# Reading a nanobody interface on spore protein SP21

The target is spore protein SP21 from Desulfovibrionaceae, possibly a single domain of it. The modelled site combines strands and loops bearing both charged and hydrophobic side chains.

Target sequence: MSEVAKKEAVKELSRFRPATDILEREDGFHIFMDMPGVSREDMAIDLEEDELTVTGRSDQCPLPGEKFVEAQFGACEYVRSISISDIVDRERIKASLENGVLELFLPKVEKVQPKRITIQAQ

Starting nanobody (VHH): EVQLVESGGGLVQPGGSLRLSCAASGFTFSDYAMSWVRQAPGKGLEWIGRISKKGWIFYNPSLKSLVTISRDNSKNTLYLQMNSLRAEDTATYYCARSDKRSIFIRPGGQLDFPYWGQGTTVTVSS

Predicted complex (target, then binder):
């Protein structure tokens, strides 16, 4: 009985907030998150209302407070939530993961104006 | 040839429980993340959750308290346990195999899985 309860409690892993950079450009927002050791399949990106939540899990996370004398890794969960502006086209959000860095692209809603090249300023 | 066959659907009363199974063949089941998706009559697809090849589970937050996903790699089988069922849970339930190269984003896109089962129908009615 106690062994089963102990196993269920061990499933609560350390949570890290990934280092995050946000860059706004004309075409949208580029968000970069450091998620070393996370595979694409171990990641979920959820947009609910105006909140984008990124969750990634790995068994190769650096242990908290460890020194760099030797590599020590454990299981962890990266979680970060970001408020999303209503100018983002939520149907065209894209993600890629390369070298442990997640890039999210949040394109802005855009009007197509074929008559002349018109840039929406303001 | 990849095959995914769902089973365990049927008629169930409100408040009841049901366990769905998905038998997988034609690929190395343990190498792939697997998902459950459902479609209520006249509605779009709704992602329920995913279990990675390492056993990590990601749920749709609105369904998290109602469902439990598990897998048994020795039987090549994916499971969906549903509890406290309501009429709104009436749907066809599909299992799907995830693309190793894709990152799952909900919502804002199509649920673009390369391989789907044919579905099993759950009806919740008095």
């Amino acid at each position: 009985m106690s062994e089963v309860a102990k196993k269920e409690a061990v499933k609560e892993l350390s949570r890290f907030r990934p280092a995050t950079d946000i860059l706004e450009r004309e075409d949208g927002f580029h968000i970069f998150m450091d998620m070393p050791g996370v595979s694409r399949e171990d990641m979920a990106i959820d947009l609910e209302e105006d909140e984008l939540t990124v969750t990634g899990r790995s068994d190769q996370c650096p242990l908290p407070g460890e020194k760099f004398v030797e590599a020590q890794f454990g299981a962890c969960e990266y979680v970060r939530s970001i408020s999303i502006s209503d100018i983002v086209d939520r149907e065209r959000i894209k993600a890629s993961l390369e070298n442990g860095v997640l890039e999210l692209f949040l394109p802005k809603v855009e009007k197509v104006q074929p008559k002349r090249i018109t840039i929406q300023a303001q | 040839e990849v095959q995914l066959v769902e089973s365990g659907g049927g008629l169930v009363q409100p408040g009841g429980s049901l366990r769905l199974s998905c038998a997988a063949s034609g690929f190395t089941f343990s190498d792939y993340a697997m998902s459950w998706v459902r479609q209520a009559p006249g509605k779009g697809l709704e992602w329920i959750g995913r279990i990675s090849k390492k056993g990590w589970i990601f749920y749709n937050p609105s369904l998290k308290s109602l469902v439990t996903i598990s897998r048994d790699n020795s039987k090549n089988t994916l499971y969906l346990q549903m509890n406290s069922l309501r009429a709104e849970d009436t749907a066809t339930y599909y299992c799907a195999r995830s693309d190793k190269r894709s990152i799952f984003i909900r919502p804002g896109g199509q649920l673009d899985f390369p391989y789907w089962g044919q579905g099993t129908t759950v009806t919740v009615s008095s």

Every structure and binding verdict here comes from computation, with no experiment behind it. Numbering runs sequentially along each chain rather than by an antibody scheme. Each mutant makes one nanobody edit to the parent sequence, the best design so far, and replaces it only if predicted to bind better.

## The CDR loops at the site

Problem: Arg106 in CDR3 makes backbone hydrogen bonds with target Ile45 and Leu47 and a salt bridge with target Asp46. What does p.Arg106Lys do?

Solution: Predicted binding is weaker, and no reliable pose emerges. Since lysine keeps the charge, arginine's reach or forked guanidinium group probably matters.

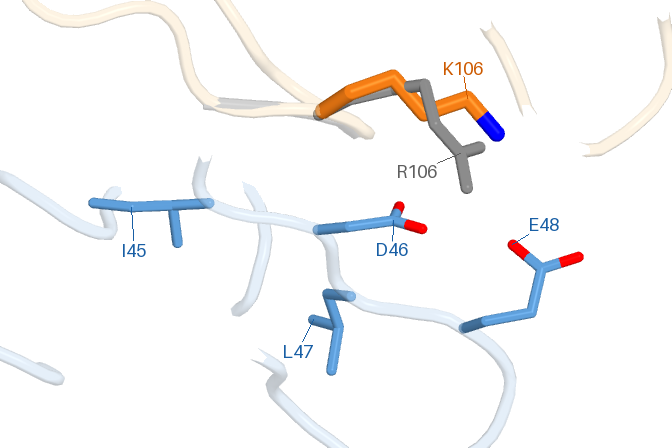
The p.Arg106Lys edit, old side chain gray and new orange, with target Ile45, Asp46, Leu47 and Glu48 in blue. These views use one predicted model apiece and draw its polar contacts as dashes; a bond that most other predictions lack is treated as absent in the text.

Problem: Trp56 in CDR2 lies against target Asp42, Arg57, Ser58 and Asp59. How does p.Trp56Arg fare?

Solution: This mutant is a far poorer predicted binder, with no dependable placement. Trading a broad ring for a positive charge near target Arg57 may be responsible.

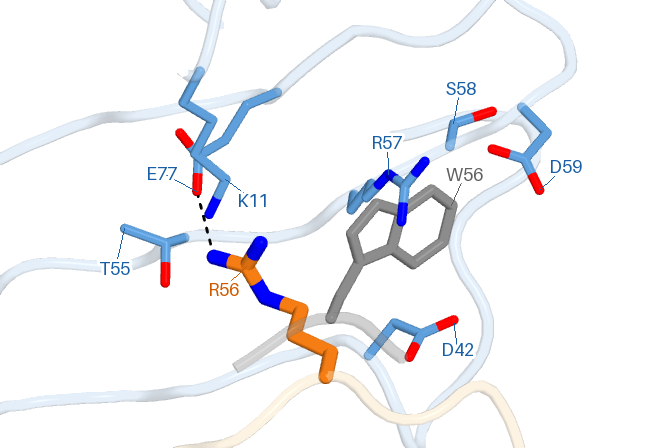
The p.Trp56Arg edit with target Asp42, Arg57, Ser58 and Asp59.

Problem: Ala33 in CDR1 grazes target Glu41. What follows from p.Ala33Arg?

Solution: The edit is predicted to be deleterious, and the pose is uncertain. Arginine could pair with glutamate but may lack room here.

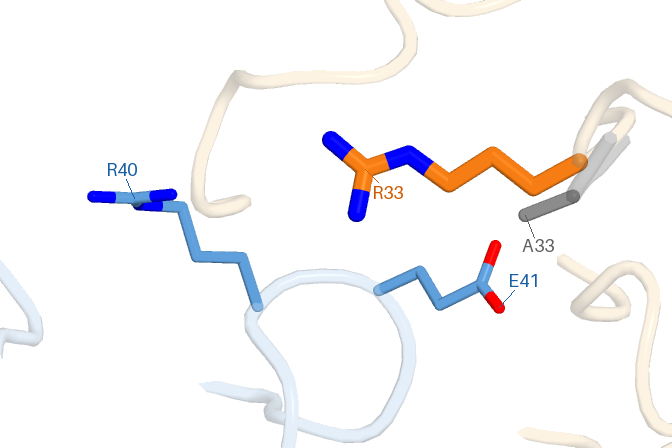
The p.Ala33Arg edit with target Arg40 and Glu41.

Problem: Lys53 in CDR2 rests against target Glu41. What is expected of p.Lys53Ser?

Solution: Predicted binding is stronger, and this mutant becomes the parent sequence. Ser53 hydrogen-bonds to target Glu41 through backbone and side chain, while binder Lys54 gains a hydrogen bond to target Ser39. A short polar group seems to fit better than a long charged one.

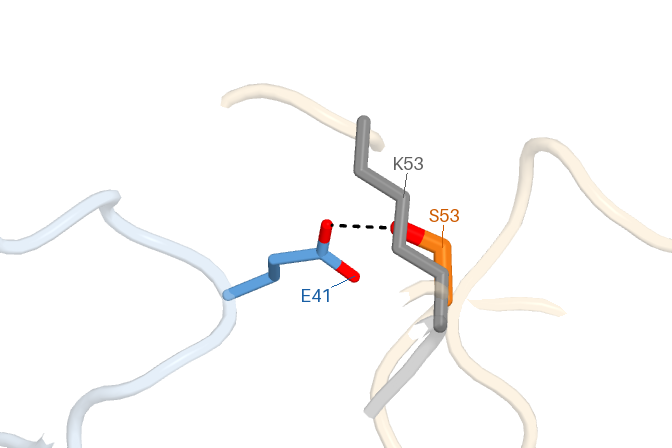
The p.Lys53Ser edit with target Glu41.

Problem: Binder Trp56 now contacts target Leu13, Asp42, Arg57 and Ala75. What happens with p.Trp56Asn?

Solution: The mutant is a poorer predicted binder. Asn56 hydrogen-bonds to target Asp42 and touches target Arg57, but its other packing disappears, as does the bond from binder Lys54 to target Ser39. The new hydrogen bond apparently cannot replace the ring.

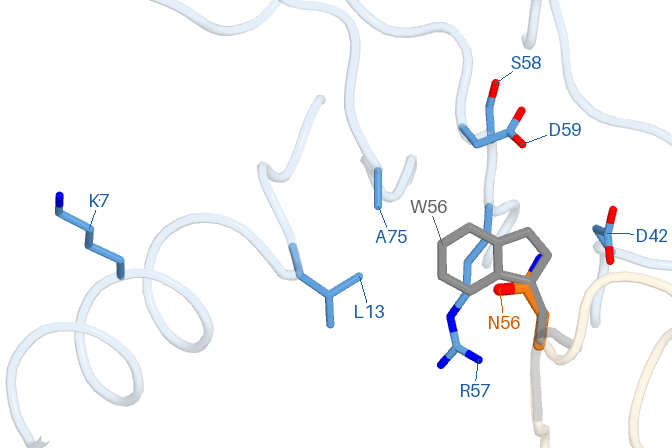
The p.Trp56Asn edit with target Leu13, Asp42, Arg57 and Ala75.

Problem: Tyr32 in CDR1 only brushes target Glu41. How does p.Tyr32Trp compare?

Solution: It is predicted to be neutral and is not kept. Tryptophan makes the same marginal contact, suggesting a peripheral position.

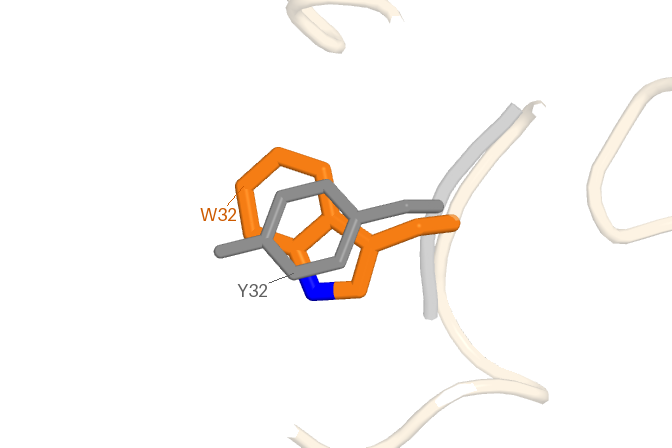
The p.Tyr32Trp edit, with no target residue near enough to draw.

Problem: Binder Arg106 retains its backbone bonds to target Ile45 and Leu47 and now forms salt bridges with target Asp46 and Glu48. What does p.Arg106Pro do?

Solution: Predicted binding weakens. Pro106 scarcely meets the strand, and binder Phe104 loses its backbone bond to target Ile45. Proline lacks both a charge and a backbone NH, which probably undoes the salt bridges and strand pairing together.

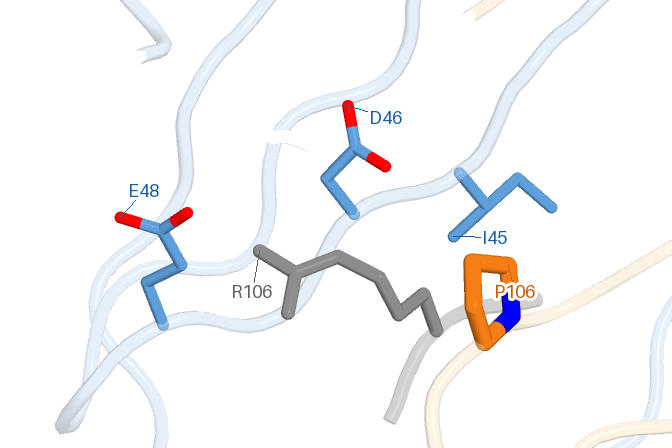
The p.Arg106Pro edit with target Ile45, Asp46 and Glu48.

## CDR2 and the target's acidic loop

Problem: Binder Lys54 hydrogen-bonds to target Ser39 and forms a salt bridge with target Asp42. What comes of p.Lys54Arg?

Solution: Predicted binding is essentially unchanged, so lysine stays. Arginine keeps those contacts and adds a salt bridge to target Glu41, while binder Phe104 meets target Ala44. One positive side chain may serve as well as the other.

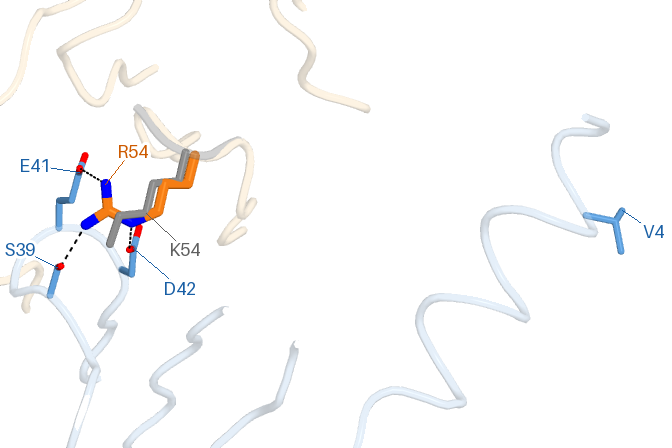
The p.Lys54Arg edit with target Ser39, Glu41 and Asp42.

Problem: Binder Trp56 sits against target Leu13, Asp42, Arg57 and Ala75. What is the effect of p.Trp56Asp?

Solution: The edit is predicted to be strongly deleterious, leaving no trustworthy pose. Similarly sized asparagine costs less, so repulsion from target Asp42 may compound the loss of the ring.

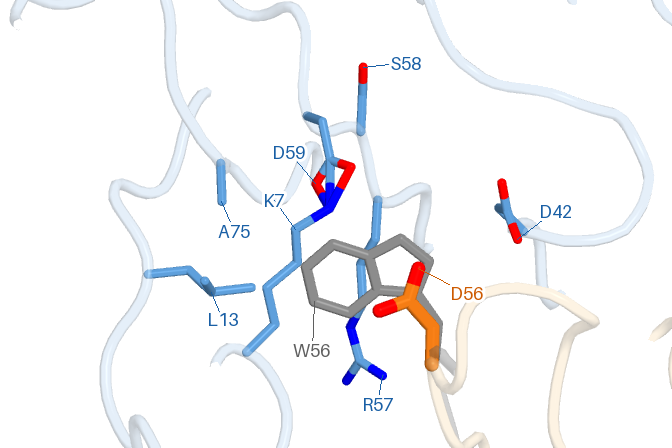
The p.Trp56Asp mutant laid onto the earlier design's pose, with target Asp42, Arg57 and Asp59.

Problem: With binder Trp56 on that same patch, how does p.Trp56Val fare?

Solution: Predicted binding is much weaker, and the complex cannot be placed with confidence. Hydrophobicity alone seems insufficient: valine offers neither tryptophan's flat surface nor asparagine's hydrogen bond.

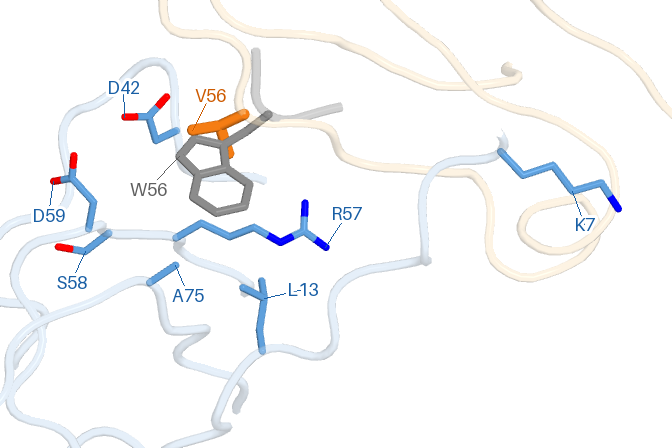
The p.Trp56Val edit with target Leu13, Asp42, Arg57 and Ala75.

Problem: Ile51 in CDR2 has no persistent target contact. What does p.Ile51Gln change?

Solution: The edit is predicted to be neutral, and the parent sequence stands. Glutamine finds no lasting partner either, which probably explains the indifference.

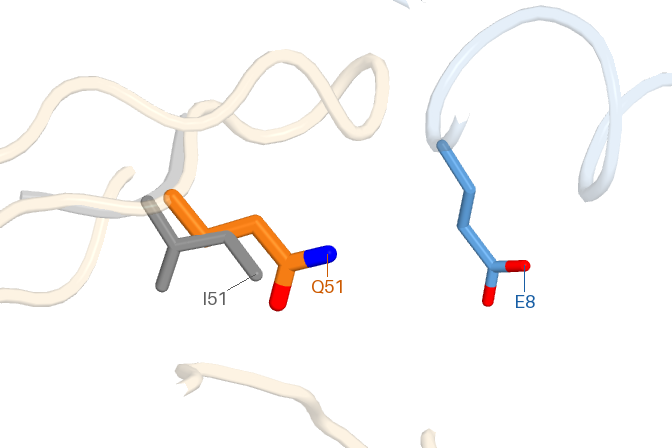
The p.Ile51Gln edit with target Glu8.

Problem: Binder Trp56 still touches target Leu13, Asp42, Arg57 and Ala75. How does p.Trp56Arg behave now that the parent sequence carries Ser53?

Solution: It again gives a far poorer predicted binder with an unresolved pose. The apparent need for the ring survives the nearby edit.

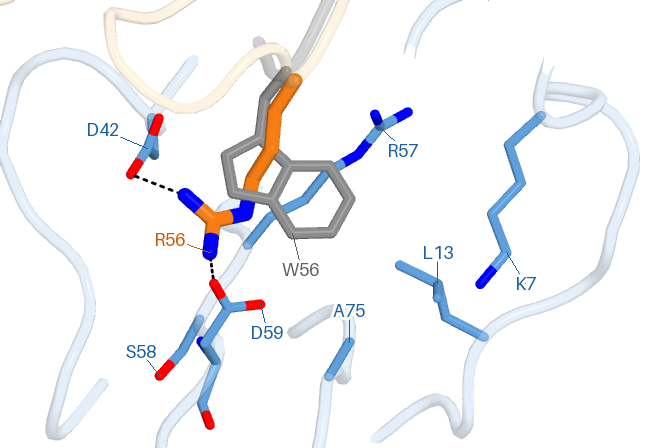
The p.Trp56Arg edit with target Leu13, Asp42, Arg57 and Ala75.

Problem: Ser52 in CDR2 touches target Glu41 and hydrogen-bonds to target Asp42. What follows from p.Ser52Arg?

Solution: Predicted binding is far weaker, with no credible pose. Although the charges are complementary, arginine is probably too bulky for the space serine occupies.

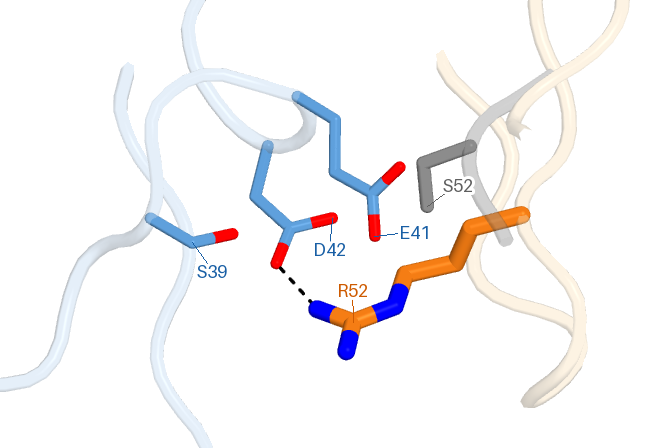
The p.Ser52Arg edit with target Ser39, Glu41 and Asp42.

## The target's strands and their borders

Problem: Phe104 in CDR3 pairs its backbone with that of target Ile45. What is expected of p.Phe104Val?

Solution: The mutant is a comparable predicted binder and is not adopted. Val104 keeps the bond and contacts target Ala44, though binder Ile105 leaves target Lys94 and binder Arg106 loses its bridge to target Glu48. This position seems to work mainly through its backbone.

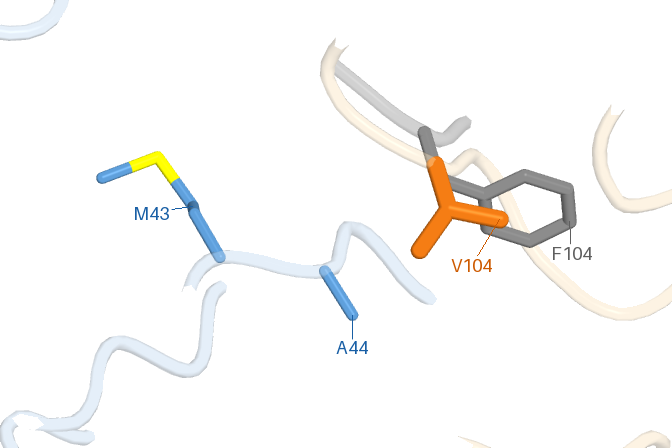
The p.Phe104Val edit with target Met43 and Ala44.

Problem: Phe58 in CDR2 lies across target Asp42, Met43, Ala44 and Arg57. What does p.Phe58Leu do?

Solution: The edit is predicted to be beneficial and is carried forward. Leu58 only skims target Ala44, but binder Lys54, Phe104 and Pro107 gain contacts with target Asp59, Ala44 and Arg90, respectively. Binder Ser52, Lys54 and Trp56 lose theirs with target Glu41, Ser39 and Ala75. The smaller side chain may let the nanobody resettle, though these contacts do not clearly explain the gain.

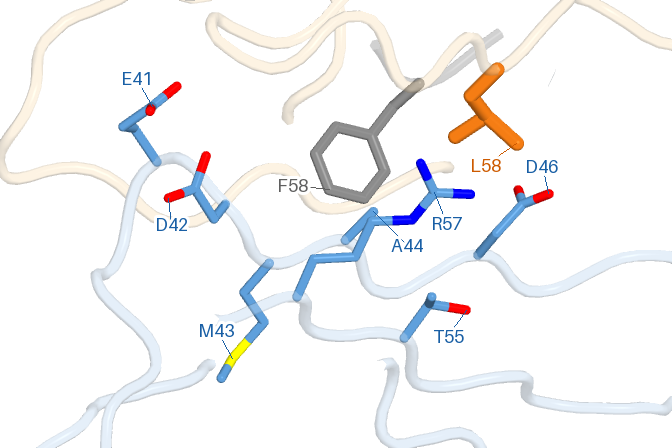
The p.Phe58Leu edit with target Asp42, Met43, Ala44 and Arg57.

Problem: Binder Ser52 now makes only glancing contact with target Glu41 and Asp42. How does p.Ser52Arg fare in this setting?

Solution: Once more it is predicted to be strongly deleterious, without a reliable pose. Light contact need not mean there is room for a large residue.

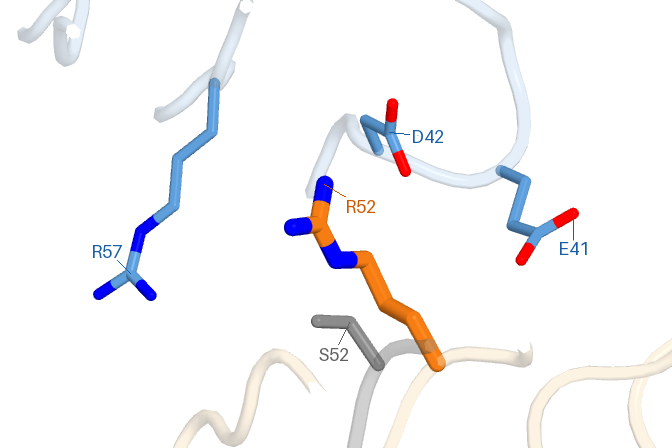
The p.Ser52Arg edit with target Glu41, Asp42 and Arg57.

Problem: Ile57 in CDR2 just reaches target Glu8. What comes of p.Ile57Thr?

Solution: This better predicted binder becomes the parent sequence. Thr57 has no consistent target contact. Elsewhere, binder Lys54 gains a backbone hydrogen bond to target Asp42, and binder Lys100 and Ile105 settle against target Glu41 and Ala95, respectively, while binder Ser53 loses a hydrogen bond to target Glu41. The benefit is presumably indirect, perhaps through loop shape.

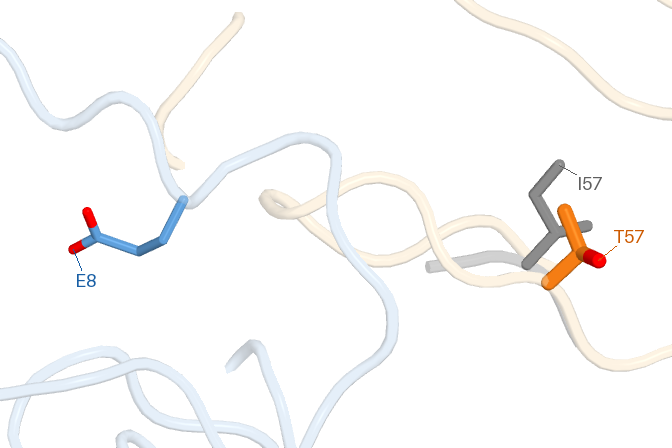
The p.Ile57Thr edit with target Glu8.

Problem: Gly108 in CDR3 lightly touches target Glu91. What is the effect of p.Gly108Arg?

Solution: Predicted binding is much weaker. Arg108 forms a salt bridge with target Glu91 and a hydrogen bond to the backbone of target Leu47, but approaches the like charge of target Arg90. Target Asp46 gains packing from binder Arg106 and loses it from Leu58, while binder Ser53 and Lys54 lose hydrogen bonds to target Asp42. Repulsion, or losing glycine's flexibility, may outweigh the new bonds.

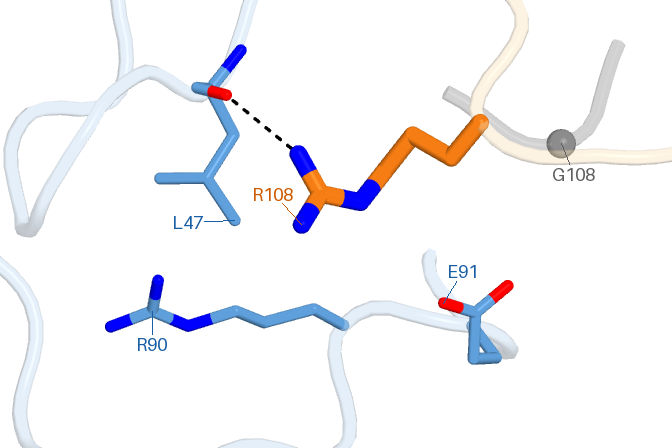
The p.Gly108Arg edit, with the old binder laid onto the new pose beside target Leu47, Arg90 and Glu91.

## The whole interface

The best design combines p.Lys53Ser, p.Ile57Thr and p.Phe58Leu. It is a far better predicted binder than the start, and its interface is modelled with moderate confidence.

Final sequence: EVQLVESGGGLVQPGGSLRLSCAASGFTFSDYAMSWVRQAPGKGLEWIGRISSKGWTLYNPSLKSLVTISRDNSKNTLYLQMNSLRAEDTATYYCARSDKRSIFIRPGGQLDFPYWGQGTTVTVSS

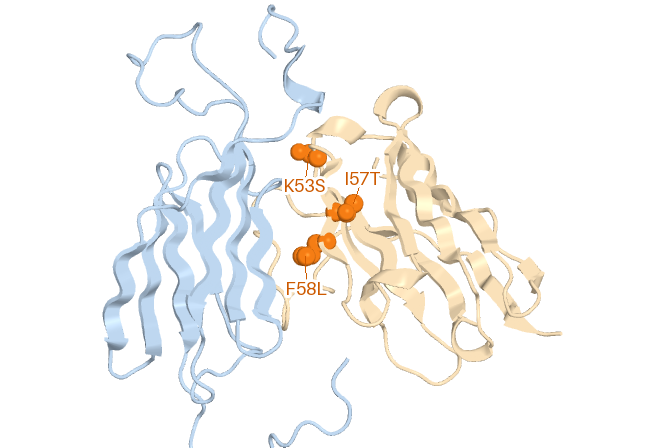
The final complex, target pale blue and binder pale orange, with side chains that differ from the start as orange spheres.

The predictions favor a CDR3 that pairs its backbone with target Ile45 and Leu47. Binder position 104 accepts phenylalanine or valine, whereas 106 prefers arginine, which reaches target Asp46 and Glu48. Binder Ile103, Ile105 and Pro107 supply hydrophobic packing around target Ile45, Leu47 and Ala95, although no mutant tests them.

In CDR2, they favor tryptophan at 56 against target Arg57, small polar serines at 52 and 53, and lysine or arginine at 54 beside target Asp42. Threonine at 57 and leucine at 58 are preferred, perhaps for indirect reasons.

They disfavor replacing binder Trp56, putting lysine or proline at 106, and introducing arginine at 33, 52 or 108. At those last positions, a small residue is predicted to serve better even with an acidic target side chain close by.